A nanobody on a peptidase-family domain

Picture a phenylalanine on a strand of the target, with a tyrosine and an isoleucine in a nearby loop and charged lysines and glutamates around them. What should a binder place against such a mixed surface? The target is a Peptidase S24/S26A/S26B/S26C domain-containing protein from Pseudomonadota. Structures and outcomes here are all computed, by scoring interfaces that a model generated; nothing is measured.

Target sequence: MINVGSDHVLIDRMLVAEPSRTVIISIKGDSMMDAGLIDGDNIVVKREEIYKSGDIVVAIVDGDFTVKYLAKDAQGFYLKPGNQAYDDIRAKQEMKIFGLVTGSFRVY

The binder is a nanobody, numbered sequentially along the chain.

Starting design: QVQLQESGGGLVQAGGSLRVSCAASGRTFSIYSMAWFRQAPGKEREFLAAMTDDGKEAYGDSVRGRFTISRDYAKNSVDLQLDGLRPEDTAVYYCAAVDVRSLFSSASDYDYWGQGTQVTVSS

The two are predicted to dock like this:
């Protein structure tokens, strides 16, 4: 528990508001470095039903999991890396949003 | 090509109810998610509710508990039941659609729009 201002703050509530709908995933790589995510970070993923462009999502693209920004243009939805060294990703067959990234934490 | 047509707007007293409907026509079998937004004068479009073709639904915070989205498969329409109406609910109500089976809260994520139906709530 971390005490912030005049109220107590439970770290598990800050990160995991709905435990039954939340999973923790360790990420690999640096494609989201601009969002402050690096290799080995743990991301908090809510199995949310609603999204918007600009969200950081865990998505399944042609069977592979990835963490990216959700984006949209005239051609439709695609995944945008938070690192200019990586290309935008469009599914050849299917893209499915697995969940919304709501936070992250790093264990040293 | 999909065309959306809203209906059911009108004048109602505070505390009253209205039902607005959105009929879809054209290539409607490619529509996987439909949503309702509203826009009051001088404001941006506000997300109210959305429903996928397989029955998932979500609501905006300002209307949760008062508005109910539903689908009429016989009429190929998506309806929004507006209960407990207040003067601040006065707006043009818009139907929107997109060909992705997911729920989106941003107006820019929807490709098809109706022309809107006016809802006016008097005090």
């Amino acid at each position: 528990m971390i005490n912030v201002g005049s109220d107590h703050v439970l770290i598990d509530r800050m990160l995991v508001a709905e435990p039954s709908r939340t999973v923790i995933i360790s990420i690999k790589g640096d494609s989201m470095m601009d969002a402050g995510l690096i290799d080995g970070d743990n991301i908090v993923v809510k199995r949310e039903e609603i999204y918007k462009s600009g969200d950081i999502v865990v998505a399944i693209v042609d069977g592979d999991f990835t963490v990216k920004y959700l984006a949209k243009d005239a051609q439709g939805f695609y995944l945008k890396p938070g690192n200019q060294a990586y290309d935008d990703i469009r599914a050849k067959q299917e893209m499915k949003i697995f969940g919304l990234v709501t936070g992250s934490f790093r264990v040293y | 090509q999909v065309q959306l047509q809203e209906s059911g707007g009108g004048l109602v007293q505070a505390g009253g109810s209205l039902r607005v409907s959105c009929a879809a026509s054209g290539r409607t079998f490619s529509i996987y998610s439909m949503a309702w937004f509203r826009q009051a004068p001088g404001k941006e479009r506000e997300f109210l509710a959305a429903m996928t073709d397989d029955g998932k639904e979500a609501y905006g915070d300002s209307v949760r508990g008062r508005f109910t989205i539903s689908r009429d498969y016989a009429k190929n329409s998506v309806d929004l039941q507006l209960d407990g109406l207040r003067p601040e609910d006065t707006a043009v109500y818009y139907c929107a659609a997109v060909d992705v089976r997911s729920l989106f809260s941003s107006a820019s994520d929807y490709d098809y729009w109706g022309q809107g139906t006016q809802v006016t709530v008097s005090s």

The phenylalanine is the target's Phe77. In the starting design, the binder's third binding loop (CDR3) brings Val100, Phe104 and Asp109 to it. Leu103 and Ser105 pack on the target's Ile50 and pair backbone to backbone with its Tyr51, while Asp111 forms a salt bridge with its Lys72. This design is the first reference.

True or false: serine 102 to tryptophan with aspartate 111 to glutamine would boost the binder's predicted affinity for the target. Both sit in CDR3. Ser102 only grazes the target's Glu49, Tyr51 and Ile97; Asp111 holds the salt bridge with Lys72.
Result: False; predicted affinity goes down, and the reference stays. The model cannot place this variant's interface with confidence. Neutral glutamine cannot keep the salt bridge, a likely part of the loss, but the two substitutions are not separated.

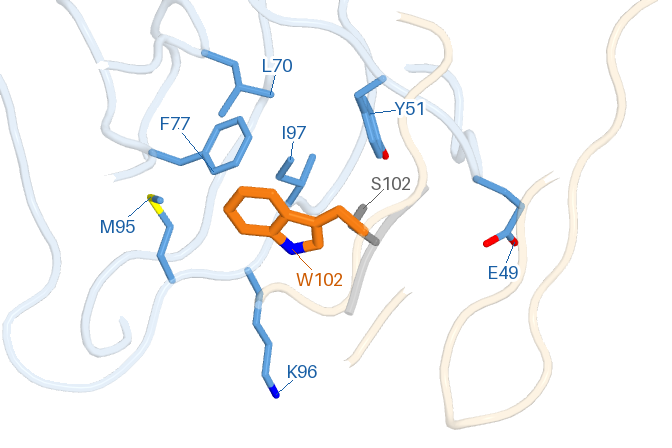
Serine 102 to tryptophan beside the target's Glu49, Tyr51, Phe77 and Ile97, with the old side chain gray, the new one orange and the target blue. The close-ups each come from a single predicted structure, whose polar contacts are dashed; the description keeps to bonds found in a majority of the models.

Would a variant with leucine 103 to alanine, serine 105 to proline and aspartate 109 to asparagine outcompete the reference? Leu103 and Ser105 hold Ile50 and Tyr51. Asp109 packs on Phe77 and hydrogen-bonds to the target's Ser53 and Lys72.
Result: No, it would plausibly lose by a wide margin, on prediction. The reference stays. No reliable contacts can be read from the model. Alanine offers less greasy surface to Ile50, which may contribute, though three changes share the blame.

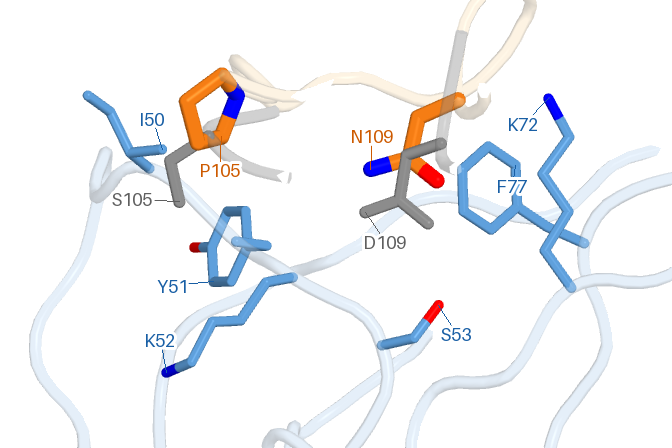
Serine 105 to proline and aspartate 109 to asparagine, near the target's Ile50, Tyr51, Ser53, Lys72 and Phe77.

Does leucine 103 to proline, alone, strengthen or weaken the predicted complex? Leu103 packs on Glu49 and Ile50 and makes its backbone pairing with Tyr51.
Result: It strengthens it, by prediction, and becomes the new reference. Pro103 keeps Ile50 and the Tyr51 pairing but gives up Glu49, while the binder's Ser102 now packs on Tyr51. That added contact may help.

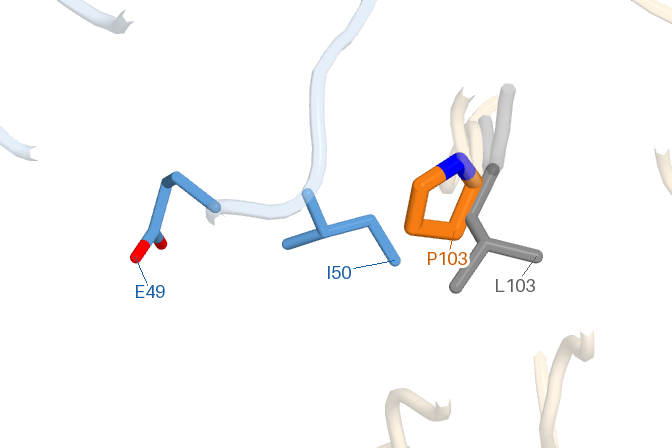
Leucine 103 to proline, facing the target's Glu49 and Ile50.

Is predicted binding better or worse with isoleucine 31 to threonine, proline 103 back to leucine, and serine 105 to aspartate? Ile31, in CDR1, has no steady contact. Pro103 and Ser105 both pack on Ile50 and pair with Tyr51's backbone.
Result: Better, the prediction says; all three carry forward in the new reference. Leu103 keeps both contacts, Asp105 keeps only Ile50, and Thr31 still touches nothing steadily. Elsewhere, Asp54 gains a salt bridge with the target's Lys96, Val98 reaches Phe77 and Val100 reaches Met95, while Phe47 loses Ile50 and Asp109 loses Ser53. The new charge pair and greasy contacts plausibly outweigh the losses, but no single substitution earns the credit.

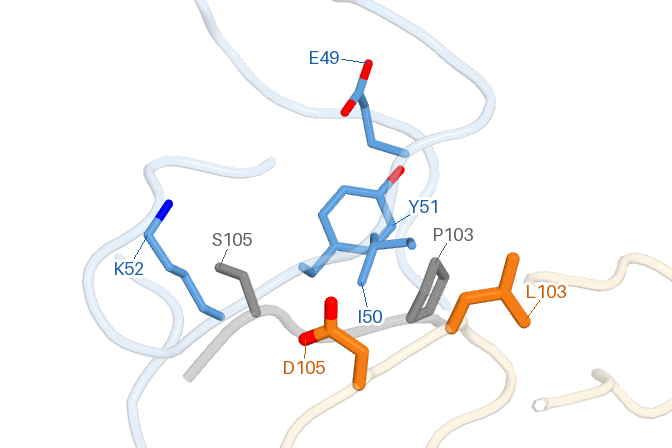
Proline 103 to leucine and serine 105 to aspartate, by the target's Glu49, Ile50, Tyr51 and Lys52.

Is the variant with leucine 103 to valine and aspartate 105 to serine worth synthesizing, if the goal is a tighter predicted fit? Leu103 touches Ile50 and Tyr51; Asp105 packs on Ile50.
Result: No, it is predicted to bind far worse, so the reference stays. Val103 keeps both of leucine's contacts. Ser105 leaves Ile50 but pairs again with Tyr51's backbone. Phe47 regains Ile50 and Asp109 regains Ser53, yet Asp54 loses Lys96, Val98 loses Phe77 and Val100 loses Met95. Losing that charge pair and greasy packing likely costs more than the regained contacts return.

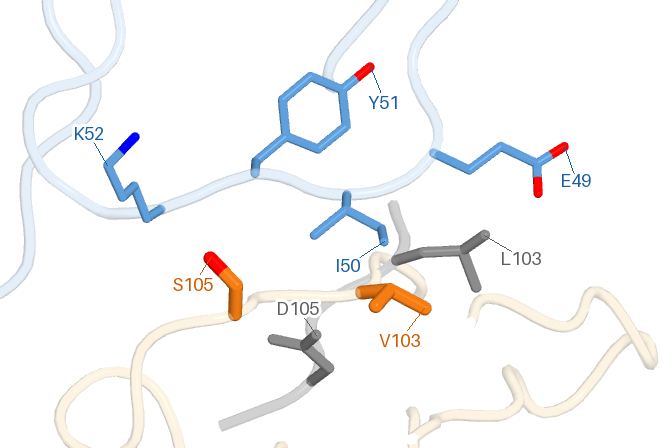
Leucine 103 to valine and aspartate 105 to serine, by the target's Glu49, Ile50, Tyr51 and Lys52.

After aspartate 111 to arginine, is the binder predicted to hold the target more or less avidly? Asp111 has its salt bridge with Lys72.
Result: Apparently neither; predicted binding looks unchanged, and the reference stays. Arg111 merely skims the target's Gln75. Asp109 trades its backbone hydrogen bond to Lys72 for a salt bridge, and Ser108 adds a hydrogen bond there. Asp109 probably compensates for the lost negative charge.

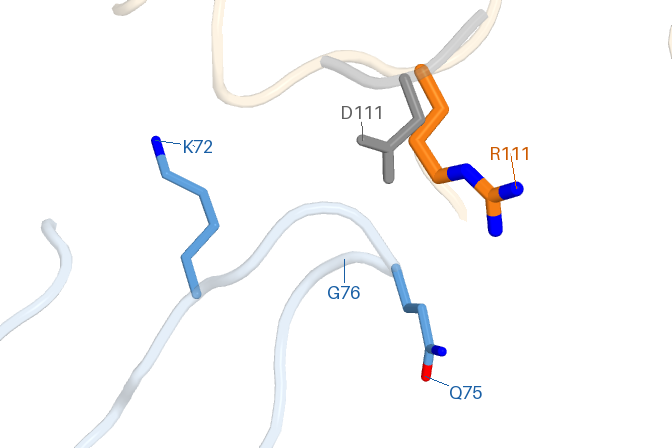
Aspartate 111 to arginine, near the target's Lys72, Gln75 and Gly76.

True or false: lysine 56 to leucine with aspartate 99 to lysine would boost predicted affinity. Lys56, in CDR2, packs on the target's Glu48 but sits close to Lys96, a like charge. Asp99, in CDR3, lightly touches Met95.
Result: True; predicted affinity goes up, and both enter the new reference. Leu56 still packs on Glu48, and Lys99 comes lightly near Gln93. Thr31 now packs on Glu94, while Arg101 moves near Lys96. Removing lysine 56's repulsion may help, although Arg101 brings a like charge of its own, and the pair was not split.

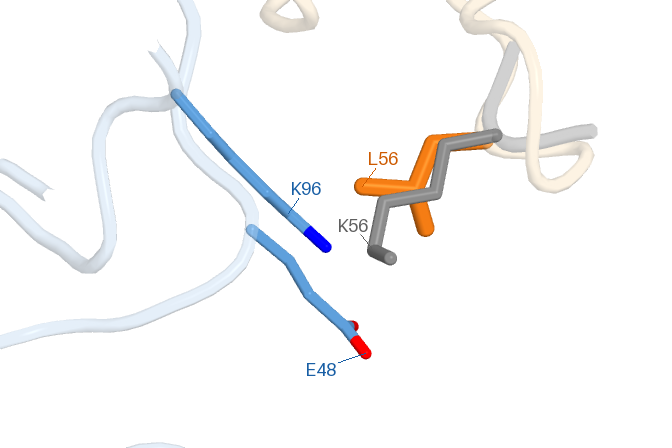
Lysine 56 to leucine, near the target's Glu48 and Lys96.

Would leucine 56 to arginine, serine 108 to threonine and tyrosine 110 to asparagine together outcompete the reference? Leu56 packs on Glu48, Ser108 hydrogen-bonds to Lys72 through its backbone, and Tyr110 lies loosely by Lys72.
Result: No, it would plausibly lose badly, by prediction, and the reference stays. The new interface is too uncertain to interpret. Arginine may restore an unfavorable positive charge near Lys96, but the other two changes could matter as much.

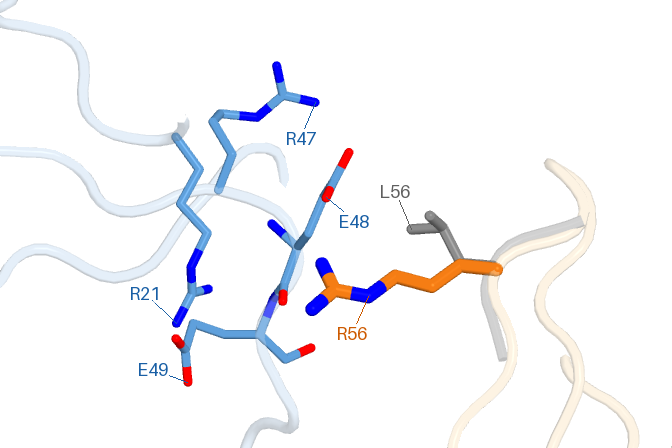
Leucine 56 to arginine, laid onto the earlier design's pose, near the target's Arg21, Arg47, Glu48 and Glu49.

Does threonine 31 to isoleucine with serine 108 to proline strengthen or weaken the predicted complex? Thr31 packs on Glu94; Ser108 gives its backbone hydrogen bond to Lys72.
Result: It does neither, on prediction, and the reference stays. Both new residues keep the old contacts, and Phe104 adds packing on the target's Leu70. The preserved contacts probably explain the level outcome.

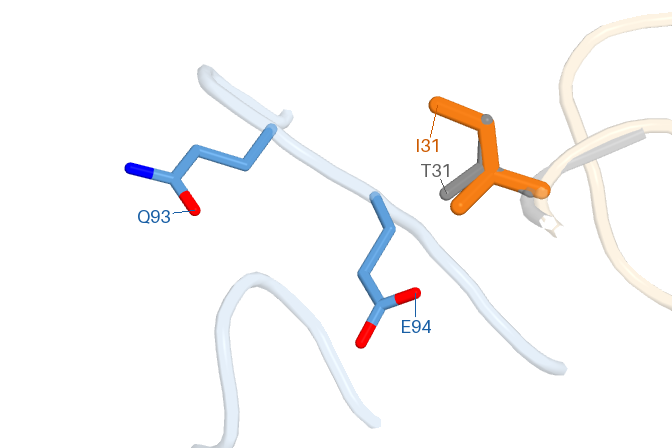
Threonine 31 to isoleucine, near the target's Gln93 and Glu94.

Is predicted binding better or worse with leucine 56 to methionine and phenylalanine 104 to asparagine? Leu56 packs on Glu48. Phe104 packs on Tyr51, Phe77 and Ile97.
Result: Much worse, by prediction; the reference stays. The modelled interface is not trustworthy enough to list contacts. Small, polar asparagine cannot replace an aromatic ring among greasy neighbors, a likely factor, though methionine's share is unknown.

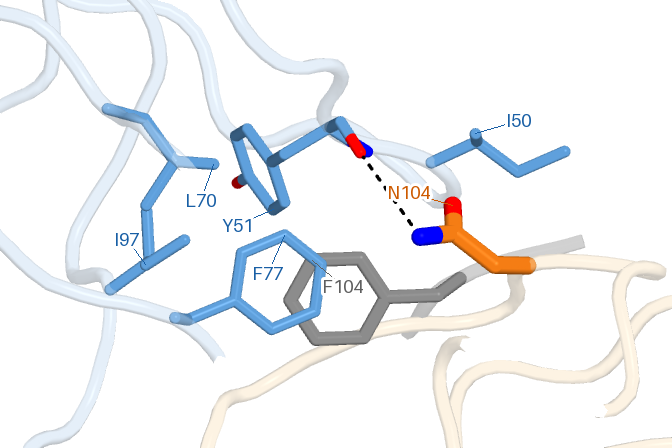
Phenylalanine 104 to asparagine, among the target's Tyr51, Leu70, Phe77 and Ile97.

Is a design with alanine 58 to leucine, in CDR2, worth synthesizing in the hope of a tighter predicted fit? Ala58 packs on Ile50.
Result: No, it is predicted to bind less well, and the reference stays. Leu58 still packs on Ile50, but Leu103 loses its own packing there. The bulkier side chain may be crowding its neighbor.

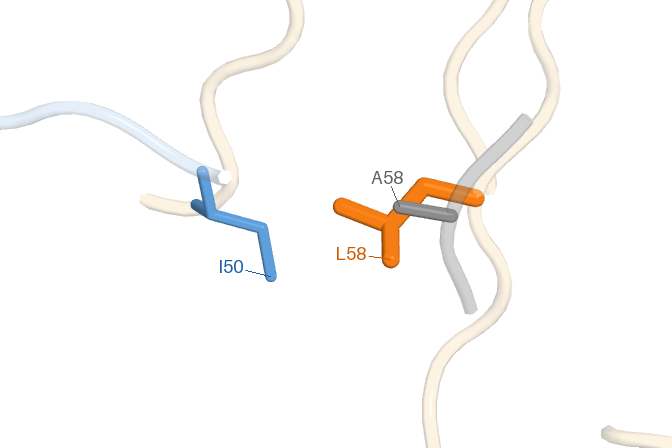
Alanine 58 to leucine, against the target's Ile50.

After aspartate 54 to tyrosine, phenylalanine 104 to tryptophan and aspartate 105 to tyrosine, is predicted binding more or less avid? Asp54 has the salt bridge with Lys96, Phe104 packs on Tyr51, Phe77 and Ile97, and Asp105 packs on Ile50.
Result: Far less avid, it seems from the prediction, and the reference stays. The model settles on no dependable interface. Tyrosine 54 cannot supply the negative charge Lys96 had, which is one likely cost among three changes.

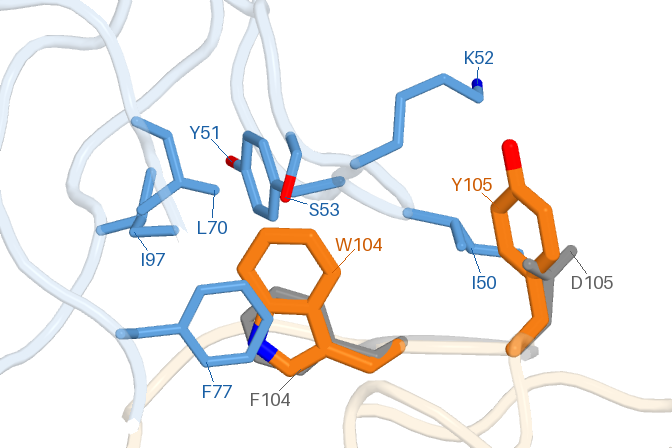
Phenylalanine 104 to tryptophan and aspartate 105 to tyrosine, laid onto the earlier pose, near the target's Ile50, Tyr51, Phe77 and Ile97.

True or false: phenylalanine 104 to tryptophan, aspartate 105 to asparagine and serine 108 to tyrosine would together raise predicted affinity. The old residues serve the Tyr51, Phe77 and Ile97 cluster, Ile50, and Lys72 respectively.
Result: False; predicted affinity drops sharply, and the reference stays. Again the interface cannot be modelled confidently. Tryptophan is aromatic too, but its larger size may not suit the space phenylalanine fills; the bundle leaves that open.

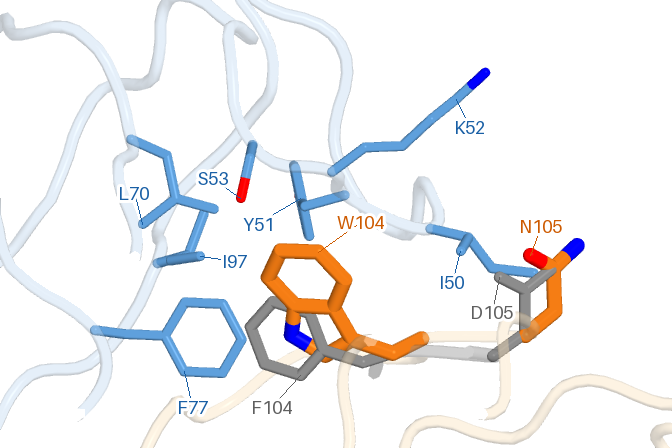
Phenylalanine 104 to tryptophan and aspartate 105 to asparagine, near the target's Ile50, Tyr51, Phe77 and Ile97.

Would arginine 101 to tyrosine, phenylalanine 104 to tryptophan and aspartate 105 to tyrosine outcompete the reference? Arg101 forms a salt bridge with Glu94, pairs with Met95's backbone and packs on Lys96 despite the like charge. Phe104 and Asp105 hold the contacts just described.
Result: No, it would plausibly lose heavily, by prediction; the reference stays. No firm contacts emerge. Tyrosine 101 lacks the positive charge for Glu94, probably one cost, but the three changes remain tangled.

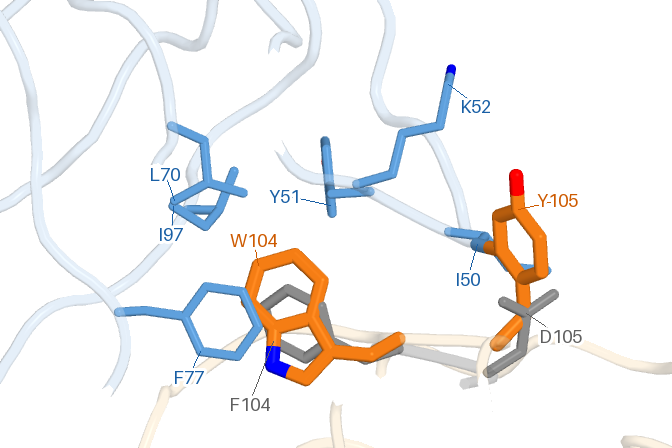
Phenylalanine 104 to tryptophan and aspartate 105 to tyrosine, near the target's Ile50, Tyr51, Phe77 and Ile97.

Does serine 102 to asparagine, alone, strengthen or weaken the predicted complex? Ser102 now packs on Tyr51 and Ile97, and its side chain hydrogen-bonds to Ile97's backbone.
Result: It weakens it greatly, by prediction, and the reference stays. Yet Asn102 keeps every one of those contacts, Asp105 gains a salt bridge with Lys52, and Arg101 is no longer close to Lys96. The contacts do not explain this loss.

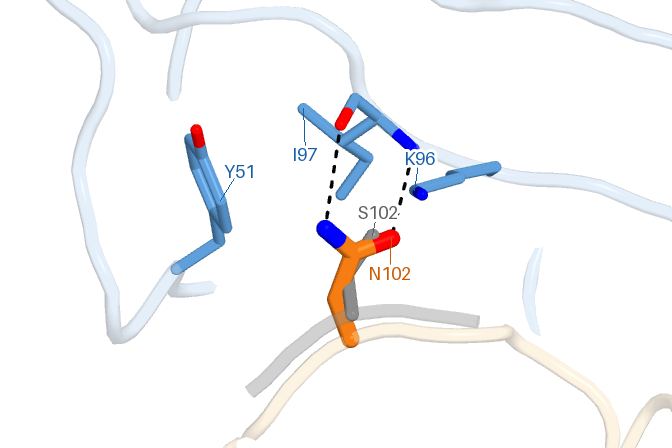
Serine 102 to asparagine, near the target's Tyr51, Lys96 and Ile97.

Is predicted binding better or worse with arginine 101 to methionine, serine 102 to arginine and leucine 103 to lysine? These neighbors hold, in turn, Glu94, Met95 and Lys96; Tyr51 and Ile97; and Ile50 and Tyr51.
Result: Far worse, the prediction says, and the reference stays. The interface is left unresolved. Uncharged methionine cannot keep the salt bridge with Glu94, a likely contributor that this trio cannot isolate.

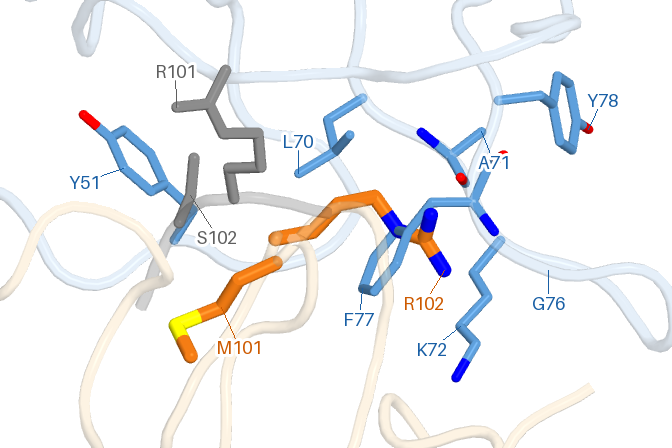
Arginine 101 to methionine and serine 102 to arginine, laid onto the earlier pose, near the target's Tyr51, Leu70, Lys72 and Phe77.

Is the variant with serine 102 to aspartate and aspartate 111 to asparagine worth synthesizing, if a stronger predicted complex is the aim? Ser102 holds Tyr51 and Ile97, and Asp111 holds Lys72.
Result: No, it is predicted to bind far less well; the reference stays. Asp102 keeps serine's contacts and adds a salt bridge with the target's Arg47. Asp105 gains Lys52 and Phe104 gains Leu70. But Asn111 only skims Ala74, Gln75 and Gly76, Asp109 loses its hydrogen bond to Lys72, Leu56 leaves Glu48 and Leu103 leaves Ile50. Leaving Lys72 without its charge partner is a plausible part of the cost.

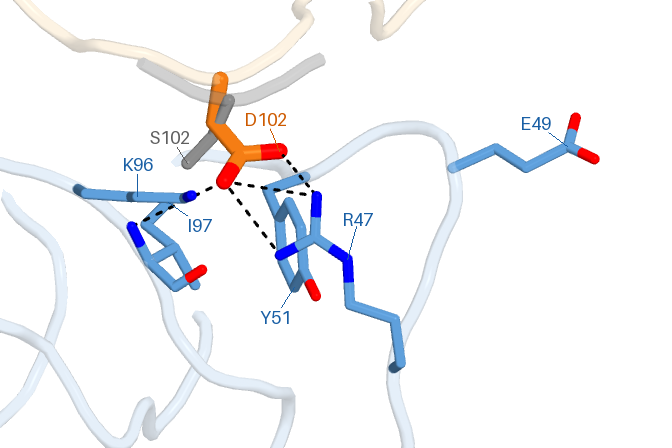
Serine 102 to aspartate, near the target's Arg47, Glu49, Tyr51 and Ile97.

After arginine 101 to tyrosine, by itself, is the binder predicted to be more or less avid? Arg101 has its salt bridge with Glu94, its backbone pairing with Met95 and its packing on Lys96.
Result: Far less avid, it seems from the prediction, and the reference stays. Tyr101 keeps the Met95 pairing and the Lys96 packing but loses the salt bridge. The missing positive charge is the likely reason.

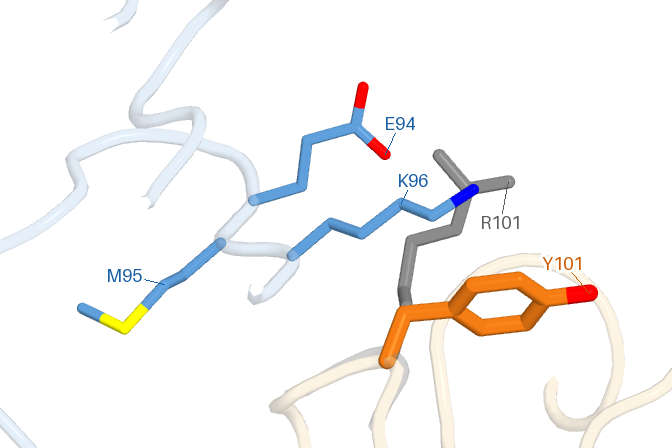
Arginine 101 to tyrosine, near the target's Glu94, Met95 and Lys96.

The last reference is therefore the best design overall, predicted to bind far better than the start. It differs by isoleucine 31 to threonine, lysine 56 to leucine, aspartate 99 to lysine and serine 105 to aspartate.

Final design: QVQLQESGGGLVQAGGSLRVSCAASGRTFSTYSMAWFRQAPGKEREFLAAMTDDGLEAYGDSVRGRFTISRDYAKNSVDLQLDGLRPEDTAVYYCAAVKVRSLFDSASDYDYWGQGTQVTVSS

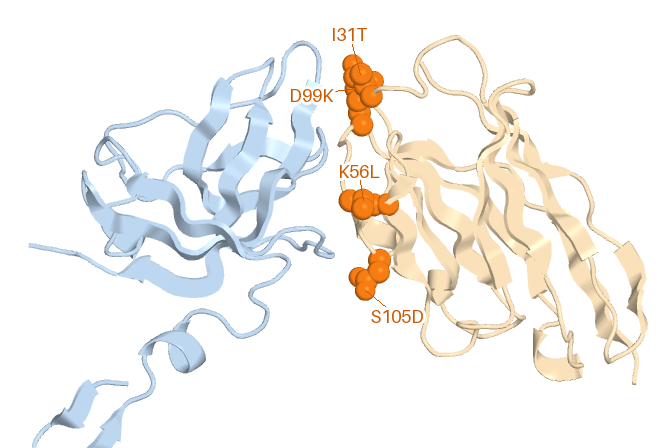
The whole final complex, with the target pale blue, the binder pale orange and the side chains that differ from the start as orange spheres.

So what does this target want from a binder? The predictions favor a CDR3 that carries most of the interface. At 101 they favor arginine, whose positive charge meets Glu94; tyrosine alone costs a great deal. At 102 they favor small serine, and even asparagine, with the same contacts, falls far behind. At 104, phenylalanine suits the greasy cluster of Tyr51, Phe77 and Ile97; asparagine and tryptophan appear only in losing combinations, so their own effects are unproven. At 103, leucine and proline both serve against Ile50, and proline wins when tested alone in the starting design.

Negative charge belongs near the lysines. Asp54 pairs with Lys96, and Asp109 and Asp111 attend Lys72. Arginine is tolerated at 111 when Asp109 takes over the pairing, while glutamine and asparagine there appear only in losing pairs. Aspartate at 105 arrives in a winning combination, and its replacements all sit in losing ones.

In CDR2, the predictions favor keeping 58 small, since leucine there is expected to hurt, and leucine over lysine at 56, with the caution that lysine 99 arrived alongside it. Position 31 looks forgiving: isoleucine there, tested together with proline 108, leaves the later design level. Above all, avoid trading away a charge partner, and do not assume that preserved contacts guarantee a preserved prediction.